Reading an Antibody Interface on a Rhodococcus Protein

An arginine stood out at this site: rooted in a strand, it offered an antibody loop both a long stem to lean on and a charged tip for hydrogen bonds. It belonged to the target, a DUF7264 domain-containing protein from Rhodococcus, shown here as what may be a single domain.

Target sequence: MADALNDTKKIVRPLELTRGEDFQLIVRPQSGLFQTGTTARIDFFTDPDAGSVTASWSASVSTAQAVWKVESEVADLVKVGTAYLLYFSFPGSPRIDFCRAYGNVVRAQPRSKIS

Starting antibody Fv: VH: QVQLQESGPGLVKPSETLSLTCTVSGGSVSSRNVAHGWIRQPPGKGLEWIGSINYSRTTYYNPSLKSRVTISVDTSKNQFSLKMNSMTAADTAVYYCARASEILYGYDGSLTGLLFYYWGQGTLVTVSS VL: QSALTQPPSVSGAPGQRVAISCTGSSANIGGGFPVHWYQQLPRTAPKLLIYGNSNRFSGVPDRFSGSQSGTSASLVITGLQPEDEADYFCQSLDSSLNSQVFGTGTKVTVL

Computed backbone of the complex, before any changes:
């Protein structure tokens, strides 16, 4: 689908995991600082339409950045092809959720095997 | 690889407090996105979740046991612990510690599932009359 | 009464297929909470076998598979081997109890 009818602004991107390596990701605000009370999470789904979350990785969020550090023992539990959503939840009444990126998990190949 | 080892007394008198410790090696008890829990199994019976503690020190307890259970972490010793008050013969069981991945529901994680991917060997606790 | 019910035992000859059911409710499996399966060999601790309904843990042979439908889940062992003789437990989150719940357990016997 060239674009979901309402979806042209989302970032569609594979989430790359390497077996046996920790996952690390840093996300910074486009401008300014993250509001105090901002949370960020990557959720993994067996069935995103039914809300069947199978893993959740919380970031450590400061005003400057959101940082994921996930040890390989946990990251290796996520299978290739698993769907994910990376989203922020901003404080408010009600809170405002924003999907920053989504896609599917891929695993990197060793570089010597790619040649 | 992370390993877990239970330690504590194998014998507890009725009405007294059980105190068990689980030592984590090859990894940190405070690892992000990891939780640690206690599960028990009466002889010849099934598994019962007691409770858990996550990297943020949030504790969750089985409602049927909550009034007499405390789970805590000692980061300096890389350990987490179980205290269970008012022991009775019905509490005789093998007690396991386990390391888990959390699955959060809702934006705030008010409801949390656990996936127990590493287990200790278990320790038998007998409550003698 | 357990929130997740399993048959007490199943049996099969080597090479055959056995299936273990895990019956729950809308508060657990039917609420979209994934099912995990643990294998407990005699006199040992449980070990993770299947997680997230259908994913095999590291080192688990492909003759083990899991599935979920409605309020129930199933663990299937094809090509049954003598070393598969063990107790098997399902586990899920129960939203009404706000608790981790384990199934009643199933002993698999290899004839």
């Amino acid at each position: 689908m060239a674009d979901a009818l309402n979806d042209t602004k989302k970032i569609v991107r594979p989430l790359e995991l390497t077996r046996g390596e920790d996952f690390q990701l840093i996300v910074r605000p486009q401008s300014g600082l993250f509001q105090t009370g901002t949370t960020a999470r990557i959720d993994f789904f067996t069935d995103p339409d039914a809300g069947s979350v199978t893993a959740s990785w919380s970031a450590s969020v400061s005003t400057a950045q959101a940082v994921w550090k996930v040890e390989s023992e946990v990251a290796d539990l996520v299978k290739v092809g698993t769907a994910y959503l990376l989203y922020f939840s901003f404080p408010g009444s009600p809170r405002i959720d924003f999907c920053r990126a989504y896609g599917n998990v891929v695993r990197a190949q060793p570089r010597s095997k790619i040649s | 690889q992370v390993q877990l080892q239970e330690s504590g007394p194998g014998l507890v008198k009725p009405s007294e407090t059980l105190s068990l410790t689980c030592t984590v090696s090859g990894g940190s008890v405070s690892s992000r996105n990891v939780a640690h829990g206690w599960i028990r199994q009466p002889p010849g019976k099934g598994l019962e979740w007691i409770g858990s503690i996550n990297y943020s020190r949030t504790t969750y307890y089985n409602p049927s046991l909550k009034s007499r259970v405390t789970i805590s972490v000692d980061t300096s010793k890389n350990q987490f612990s179980l205290k269970m008050n008012s022991m009775t013969a019905a509490d005789t069981a093998v007690y396991y510690c386990a390391r888990a991945s959390e699955i959060l529901y809702g934006y705030d994680g008010s409801l949390t599932g656990l996936l127990f991917y590493y287990w200790g060997q278990g320790t038998l606790v007998t409550v003698s009359s | 009464q357990s929130a997740l019910t399993q048959p007490p035992s199943v049996s099969g000859a080597p090479g055959q297929r056995v299936a273990i059911s895990c019956t729950g409710s809308s508060a657990n499996i039917g609420g979209g909470f994934p099912v995990h399966w643990y294998q407990q060999l005699p006199r040992t601790a449980p070990k993770l076998l299947i997680y997230g309904n259908s994913n095999r843990f590291s080192g688990v042979p492909d003759r083990f598979s899991g599935s979920q439908s409605g309020t129930s889940a199933s663990l299937v062992i094809t090509g049954l081997q003598p070393e598969d003789e063990a107790d098997y437990f399902c586990q899920s989150l129960d939203s009404s109890l706000n608790s981790q719940v384990f199934g009643t357990g199933t002993k698999v016997t290899v004839l």

Every structure and binding outcome below was predicted, and none was measured. Numbering runs sequentially along each chain, without an antibody scheme. Binder residues are marked heavy or light, and unmarked residues are the target's. Each variant was built on and compared with the best design so far, called the parent sequence.

The first variant was heavy Ser31Arg + Arg99Leu + Ser101Met. Heavy Ser31 had hydrogen-bonded to Glu71, heavy Arg99 had formed salt bridges with Glu71 and Glu73, and heavy Ser101 had grazed Val74 and Leu77. It ranked far worse. The complex could not be modelled reliably, but taking a positive partner from the glutamates was a plausible cause.

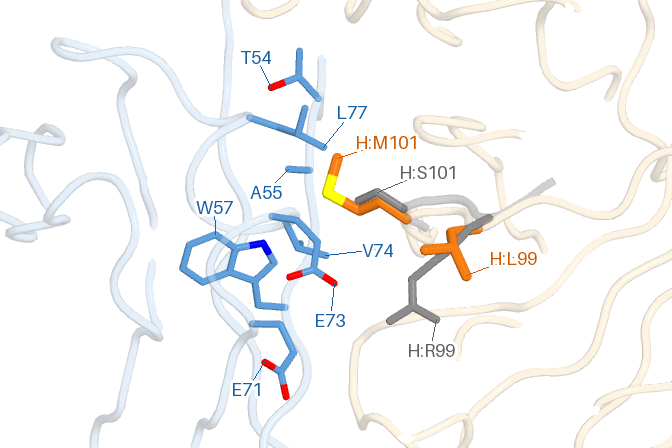
Heavy Ser101Met and Arg99Leu near Glu71, Glu73 and Val74, with old side chains gray, new ones orange and target residues blue. The close-ups each come from a single predicted structure, whose polar contacts are dashed; the discussion ignores those that don't recur across predictions.

Next came heavy Tyr105Ala + Gly106Pro + Tyr117Val. Heavy Tyr105 had hydrogen-bonded to the Val53 backbone, the heavy Gly106 backbone to Arg41, and heavy Tyr117 to Glu73, while also lying against Val74 and Leu77. This variant scored far below the parent sequence and had no dependable placement. Losing the aromatic rings, or stiffening the loop with proline, may have spoiled the fit.

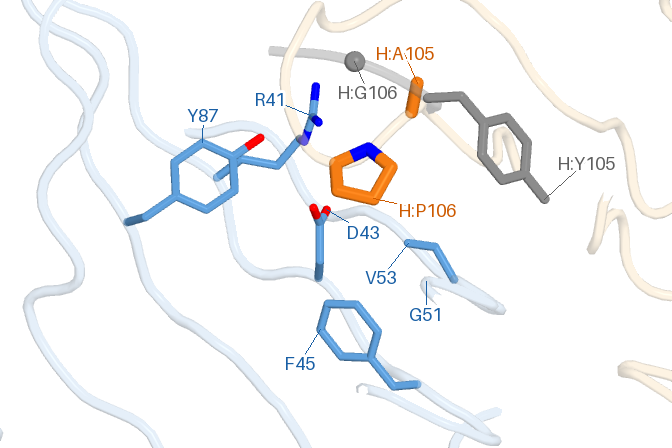
Heavy Gly106Pro and Tyr105Ala, laid onto the earlier design's pose, near Arg41 and Val53.

In heavy Arg32Ser + Tyr107Arg, the old arginine had rested on Ser60, while the tyrosine had touched Arg95 and bonded to Arg41 through its own backbone. The modelled interaction got stronger, and both edits were carried forward. Heavy Ser32 and its neighbor heavy Asn33 now hydrogen-bonded to the Lys69 backbone, and heavy Arg107 formed a salt bridge with Asp97. Either the short hydroxyl side chain or the charge pairing could have outweighed contacts lost at Leu77 and Lys79.

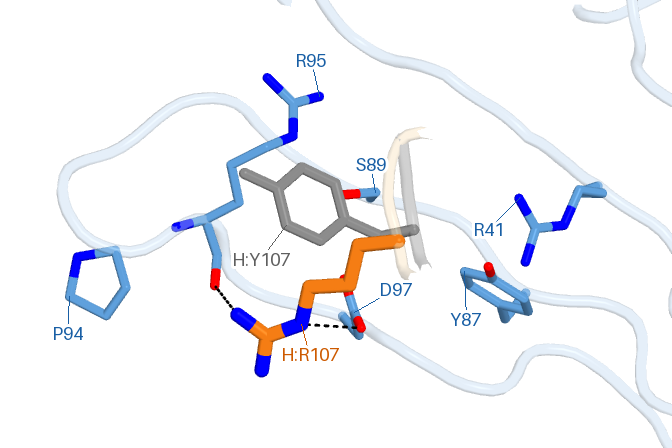
Heavy Tyr107Arg with Arg41, Arg95 and Asp97.

Heavy Ser32Arg + Leu104Pro changed the serine bonded to Lys69 and a leucine that lay against Arg41 and Ser56, its backbone bonded to the latter. The pair ranked worse. Heavy Arg32 bonded to Ser58 and Ala59 instead, heavy Pro104 merely touched Ser56, and heavy Gly106 lost its bond to Arg41. Proline lacks a backbone NH, so it may have disturbed the loop's hydrogen bonding, although leaving Lys69 could also have mattered.

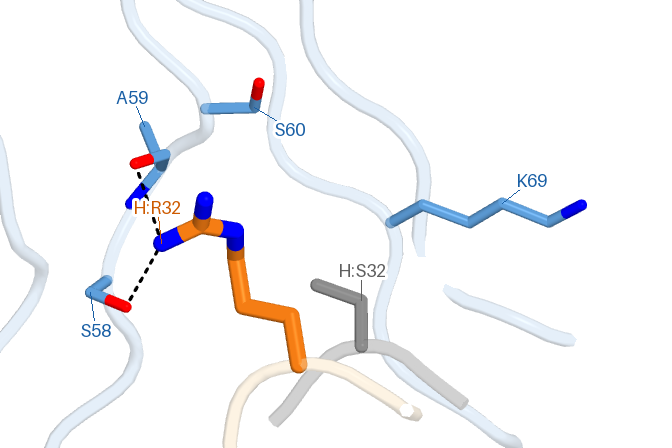
Heavy Ser32Arg among Ser58, Ala59, Ser60 and Lys69.

Heavy Ser32Tyr + Gly109Tyr replaced that same serine and a glycine that had scarcely reached Arg41. The modelled interaction became much weaker. Heavy Tyr32 leaned on Ser60 and Lys69 without the hydrogen bond, heavy Tyr109 settled against Arg41, and heavy Leu104 lost its hold on Ser56. The added bulk probably displaced close polar contacts.

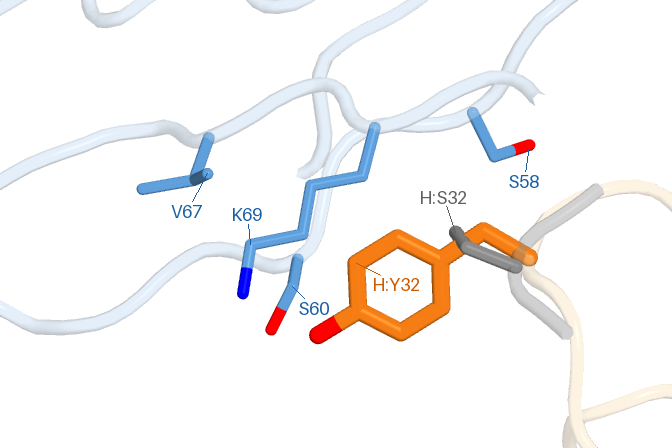
Heavy Ser32Tyr beside Ser60 and Lys69.

Another variant combined heavy Leu104Phe + heavy Arg107Lys + light Tyr51Phe. The leucine had engaged Arg41 and Ser56, the arginine had paired with Asp97, and the framework tyrosine had touched Leu77 and bonded to its backbone. It ranked far worse. Most contacts survived, including the salt bridge, but heavy Lys107 lay less snugly against Asp97 and light Phe51, lacking a hydroxyl, lost its hydrogen bond. These changes hardly explained so large a drop.

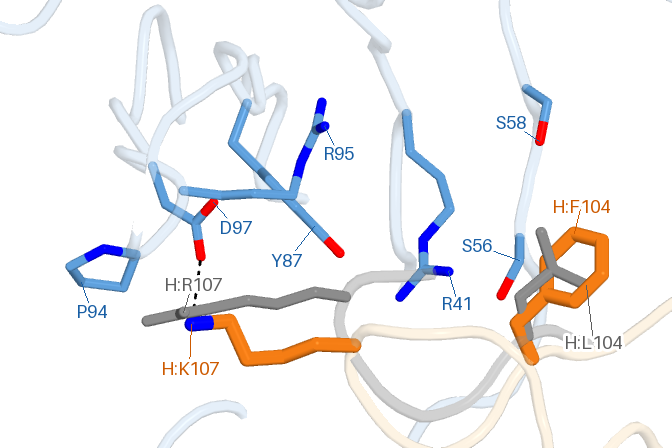
Heavy Leu104Phe and Arg107Lys with Arg41, Ser56 and Asp97.

Heavy Leu104Met + Tyr105Asn + Leu115Ile altered CDR-H3 residues that had, respectively, engaged Arg41 and Ser56, held Val53, and brushed Leu77. The result scored far below the parent sequence. Heavy Ile115 made firmer contact with Leu77, but heavy Met104 only touched Ser56, heavy Asn105 had no steady partner, and heavy Ser31 released Glu71. The losses along the strands probably dominated.

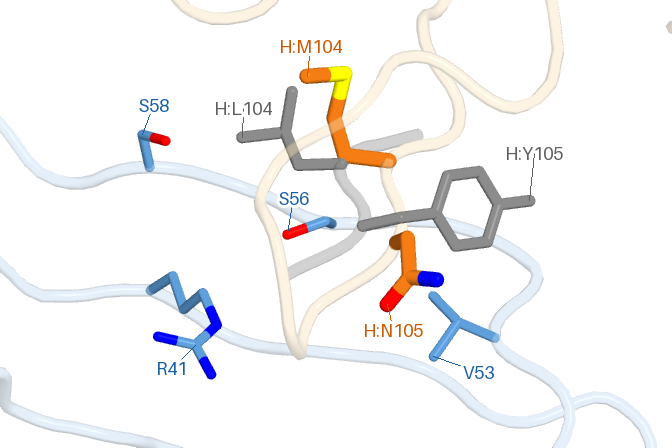
Heavy Leu104Met and Tyr105Asn near Arg41, Val53 and Ser56.

Heavy Leu111Tyr + Leu114His exchanged two CDR-H3 leucines that had no lasting target contact. This variant ranked better and became the parent sequence. Neither new residue engaged the target steadily, and some contacts with Lys69 and Val53 disappeared, so the interface did not explain the gain. An effect on loop shape was possible.

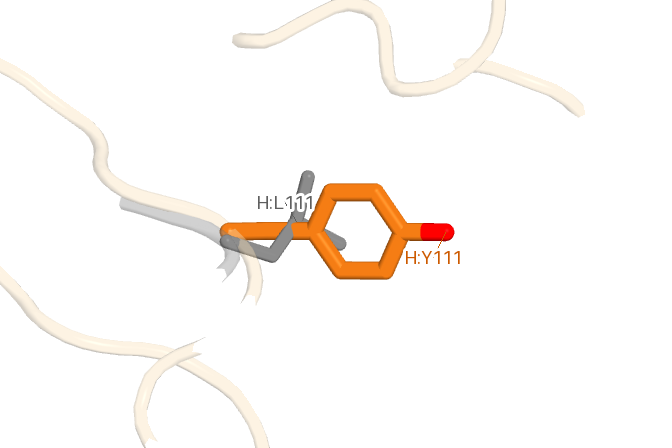
Heavy Leu111Tyr, with no target residue close enough to be drawn.

In heavy Ser31Ile + heavy Ile103Leu + light Phe57Leu, the serine had bonded to Glu71, the isoleucine had covered Thr54 and Ala55, and the phenylalanine had lain on Leu77. The ranking was far worse. No trustworthy arrangement emerged, leaving the lost hydroxyl and the altered hydrophobic shapes as possible causes.

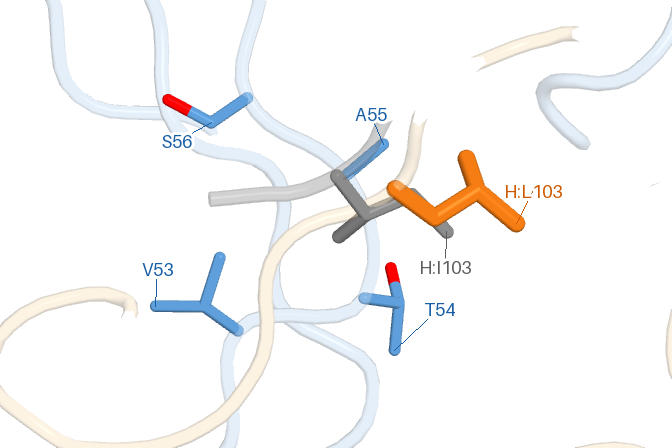
Heavy Ile103Leu beside Val53, Thr54 and Ala55.

Heavy Gly109Ser + light Tyr51Ser changed the glycine near Arg41 and the tyrosine that touched and hydrogen-bonded to Leu77. The modelled interaction got weaker. Heavy Ser109 gained a bond to Arg41, whereas light Ser51 hardly reached Leu77. Together with the earlier phenylalanine variant, this suggested that the position needed both tyrosine's length and its hydroxyl.

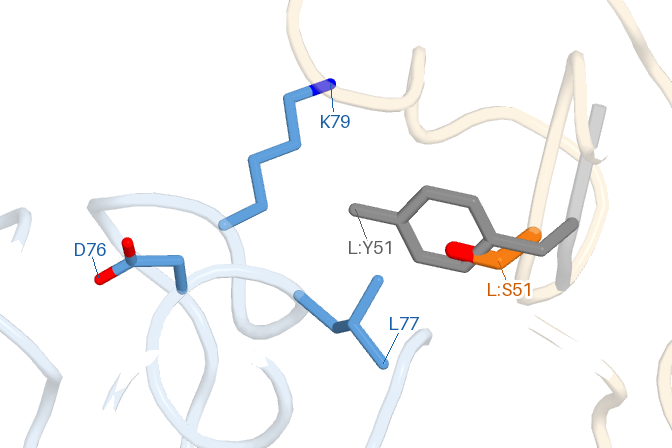
Light Tyr51Ser with Asp76, Leu77 and Lys79.

Then came heavy Ser101Ala + Gly106Asp + Tyr118Asn. The serine had rested on Val74, the glycine backbone had bonded to Arg41, and the tyrosine had touched Glu73. The variant scored above the parent sequence and replaced it. Heavy Ala101 and heavy Asp106 kept their predecessors' contacts, heavy Asn118 left Glu73, and heavy Arg107 gained a backbone bond to Arg41. Alanine may have suited the nonpolar valine, and aspartate the nearby positive charge, although it formed no salt bridge.

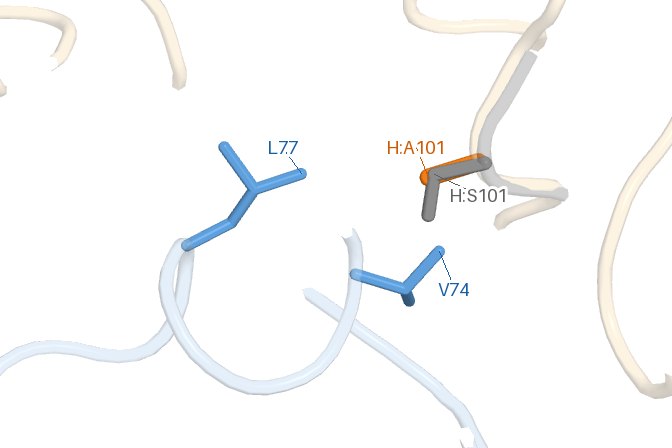
Heavy Ser101Ala next to Val74 and Leu77.

Heavy Leu104Glu + Leu115Met revisited the leucine engaging Arg41 and Ser56 and the one skimming Leu77. It ranked far worse. Heavy Glu104 formed a salt bridge with Arg41 and heavy Met115 met Leu77, but heavy Arg107 lost its Arg41 bond and its close fit against Asp97. A new charge pair may not have repaid the cost of stripping water from glutamate and losing leucine's packing.

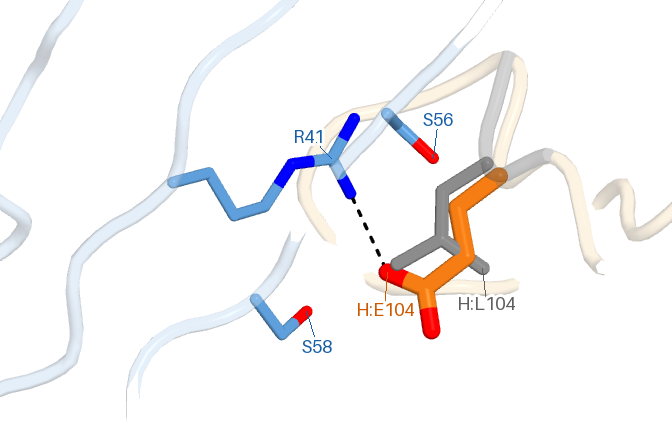
Heavy Leu104Glu with Arg41, Ser56 and Ser58.

Heavy Ser32Tyr + Asn33Tyr + Leu104Met replaced the serine bonded to Lys69, an asparagine that lay on Trp57 and bonded to the Ser58 backbone, and the leucine on Arg41. The modelled interaction weakened greatly. Heavy Tyr33 and heavy Met104 kept or extended their contacts, but heavy Tyr32 lost the Lys69 bond, heavy Arg107 its Arg41 bond, and heavy Tyr117 its contact with Val74. Large rings in CDR-H1 may have shifted the wider interface.

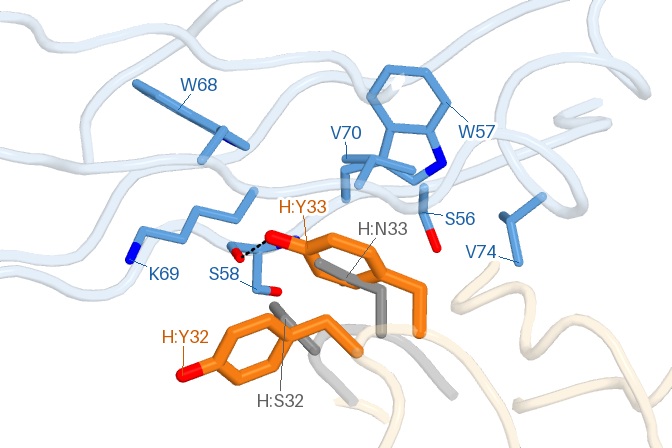
Heavy Asn33Tyr and Ser32Tyr near Trp57, Ser58, Lys69 and Val70.

In heavy Asn33Phe + heavy Arg107Trp + light Asn55Glu, the old residues had contacted Trp57 and Ser58, Arg41 and Asp97, and Lys79, respectively. This combination scored far below the parent sequence. Its position on the target was uncertain, so crowding by the new aromatic side chains remained a guess.

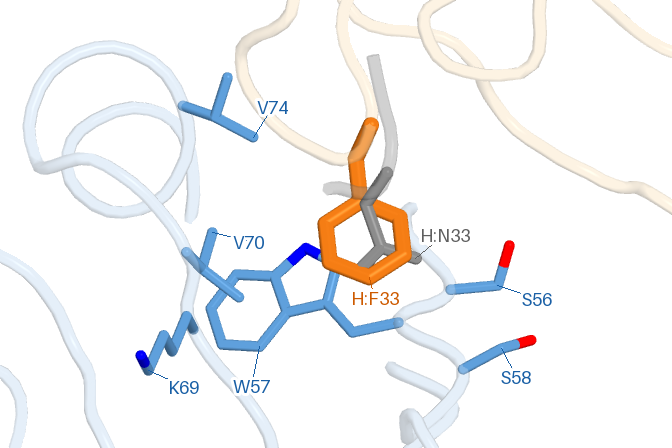
Heavy Asn33Phe beside Trp57, Ser58 and Lys69.

Heavy Arg107Thr + light Ser58Asp changed the arginine linked to Arg41 and Asp97 and a serine just within reach of Arg19. It ranked about level, and the parent sequence was retained. Heavy Thr107 touched Tyr87, light Asp58 still only brushed Arg19, and heavy Leu104 gained a backbone bond to Arg41. The Asp97 salt bridge therefore seemed replaceable.

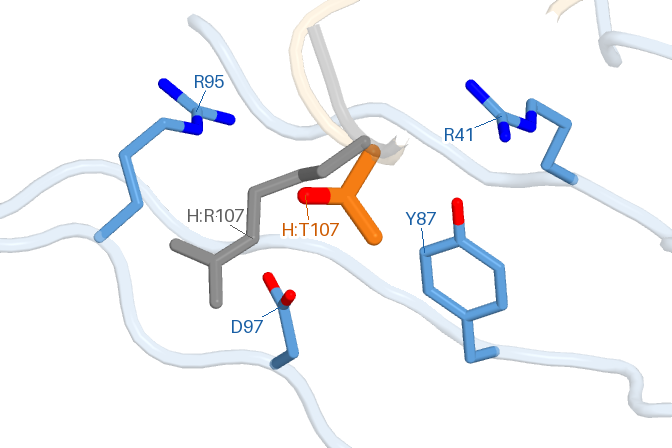
Heavy Arg107Thr with Arg41, Tyr87 and Asp97.

The best design overall carried heavy Arg32Ser + Ser101Ala + Gly106Asp + Tyr107Arg + Leu111Tyr + Leu114His + Tyr118Asn. It ranked far better than the start, and its interface was predicted with confidence.

Final sequence: VH: QVQLQESGPGLVKPSETLSLTCTVSGGSVSSSNVAHGWIRQPPGKGLEWIGSINYSRTTYYNPSLKSRVTISVDTSKNQFSLKMNSMTAADTAVYYCARAAEILYDRDGSYTGHLFYNWGQGTLVTVSS VL: QSALTQPPSVSGAPGQRVAISCTGSSANIGGGFPVHWYQQLPRTAPKLLIYGNSNRFSGVPDRFSGSQSGTSASLVITGLQPEDEADYFCQSLDSSLNSQVFGTGTKVTVL

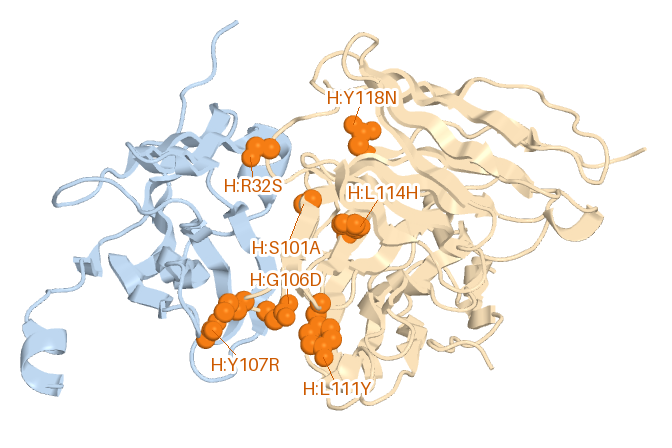
The whole final complex, with the target pale blue, the binder pale orange and side chains that differ from the start as orange spheres.

The predictions favored a CDR-H3 that laid hydrophobic side chains along the target's strands: heavy Ile103 on Thr54 and Ala55, heavy Leu104 on Arg41, and heavy Tyr105 on Val53. Its backbone bonded to Ser56 and Arg41, while heavy position 107 accepted arginine or, apparently, threonine. In CDR-H1 they favored small polar residues, with heavy Ser31, Ser32 and Asn33 bonding to Glu71 and the Lys69 and Ser58 backbones. Heavy Arg99 supplied a positive charge at Glu71. On the helix, small heavy Ala101 and aromatic heavy Tyr117 covered Val74, while light Tyr51 and light Phe57 covered Leu77.

Because edits always came in groups, these preferences remained inferences. The changes to avoid, as predicted, were bulky residues in CDR-H1, replacement of heavy Leu104, and loss of the ring or hydroxyl of light Tyr51, even when the variant gained contacts elsewhere.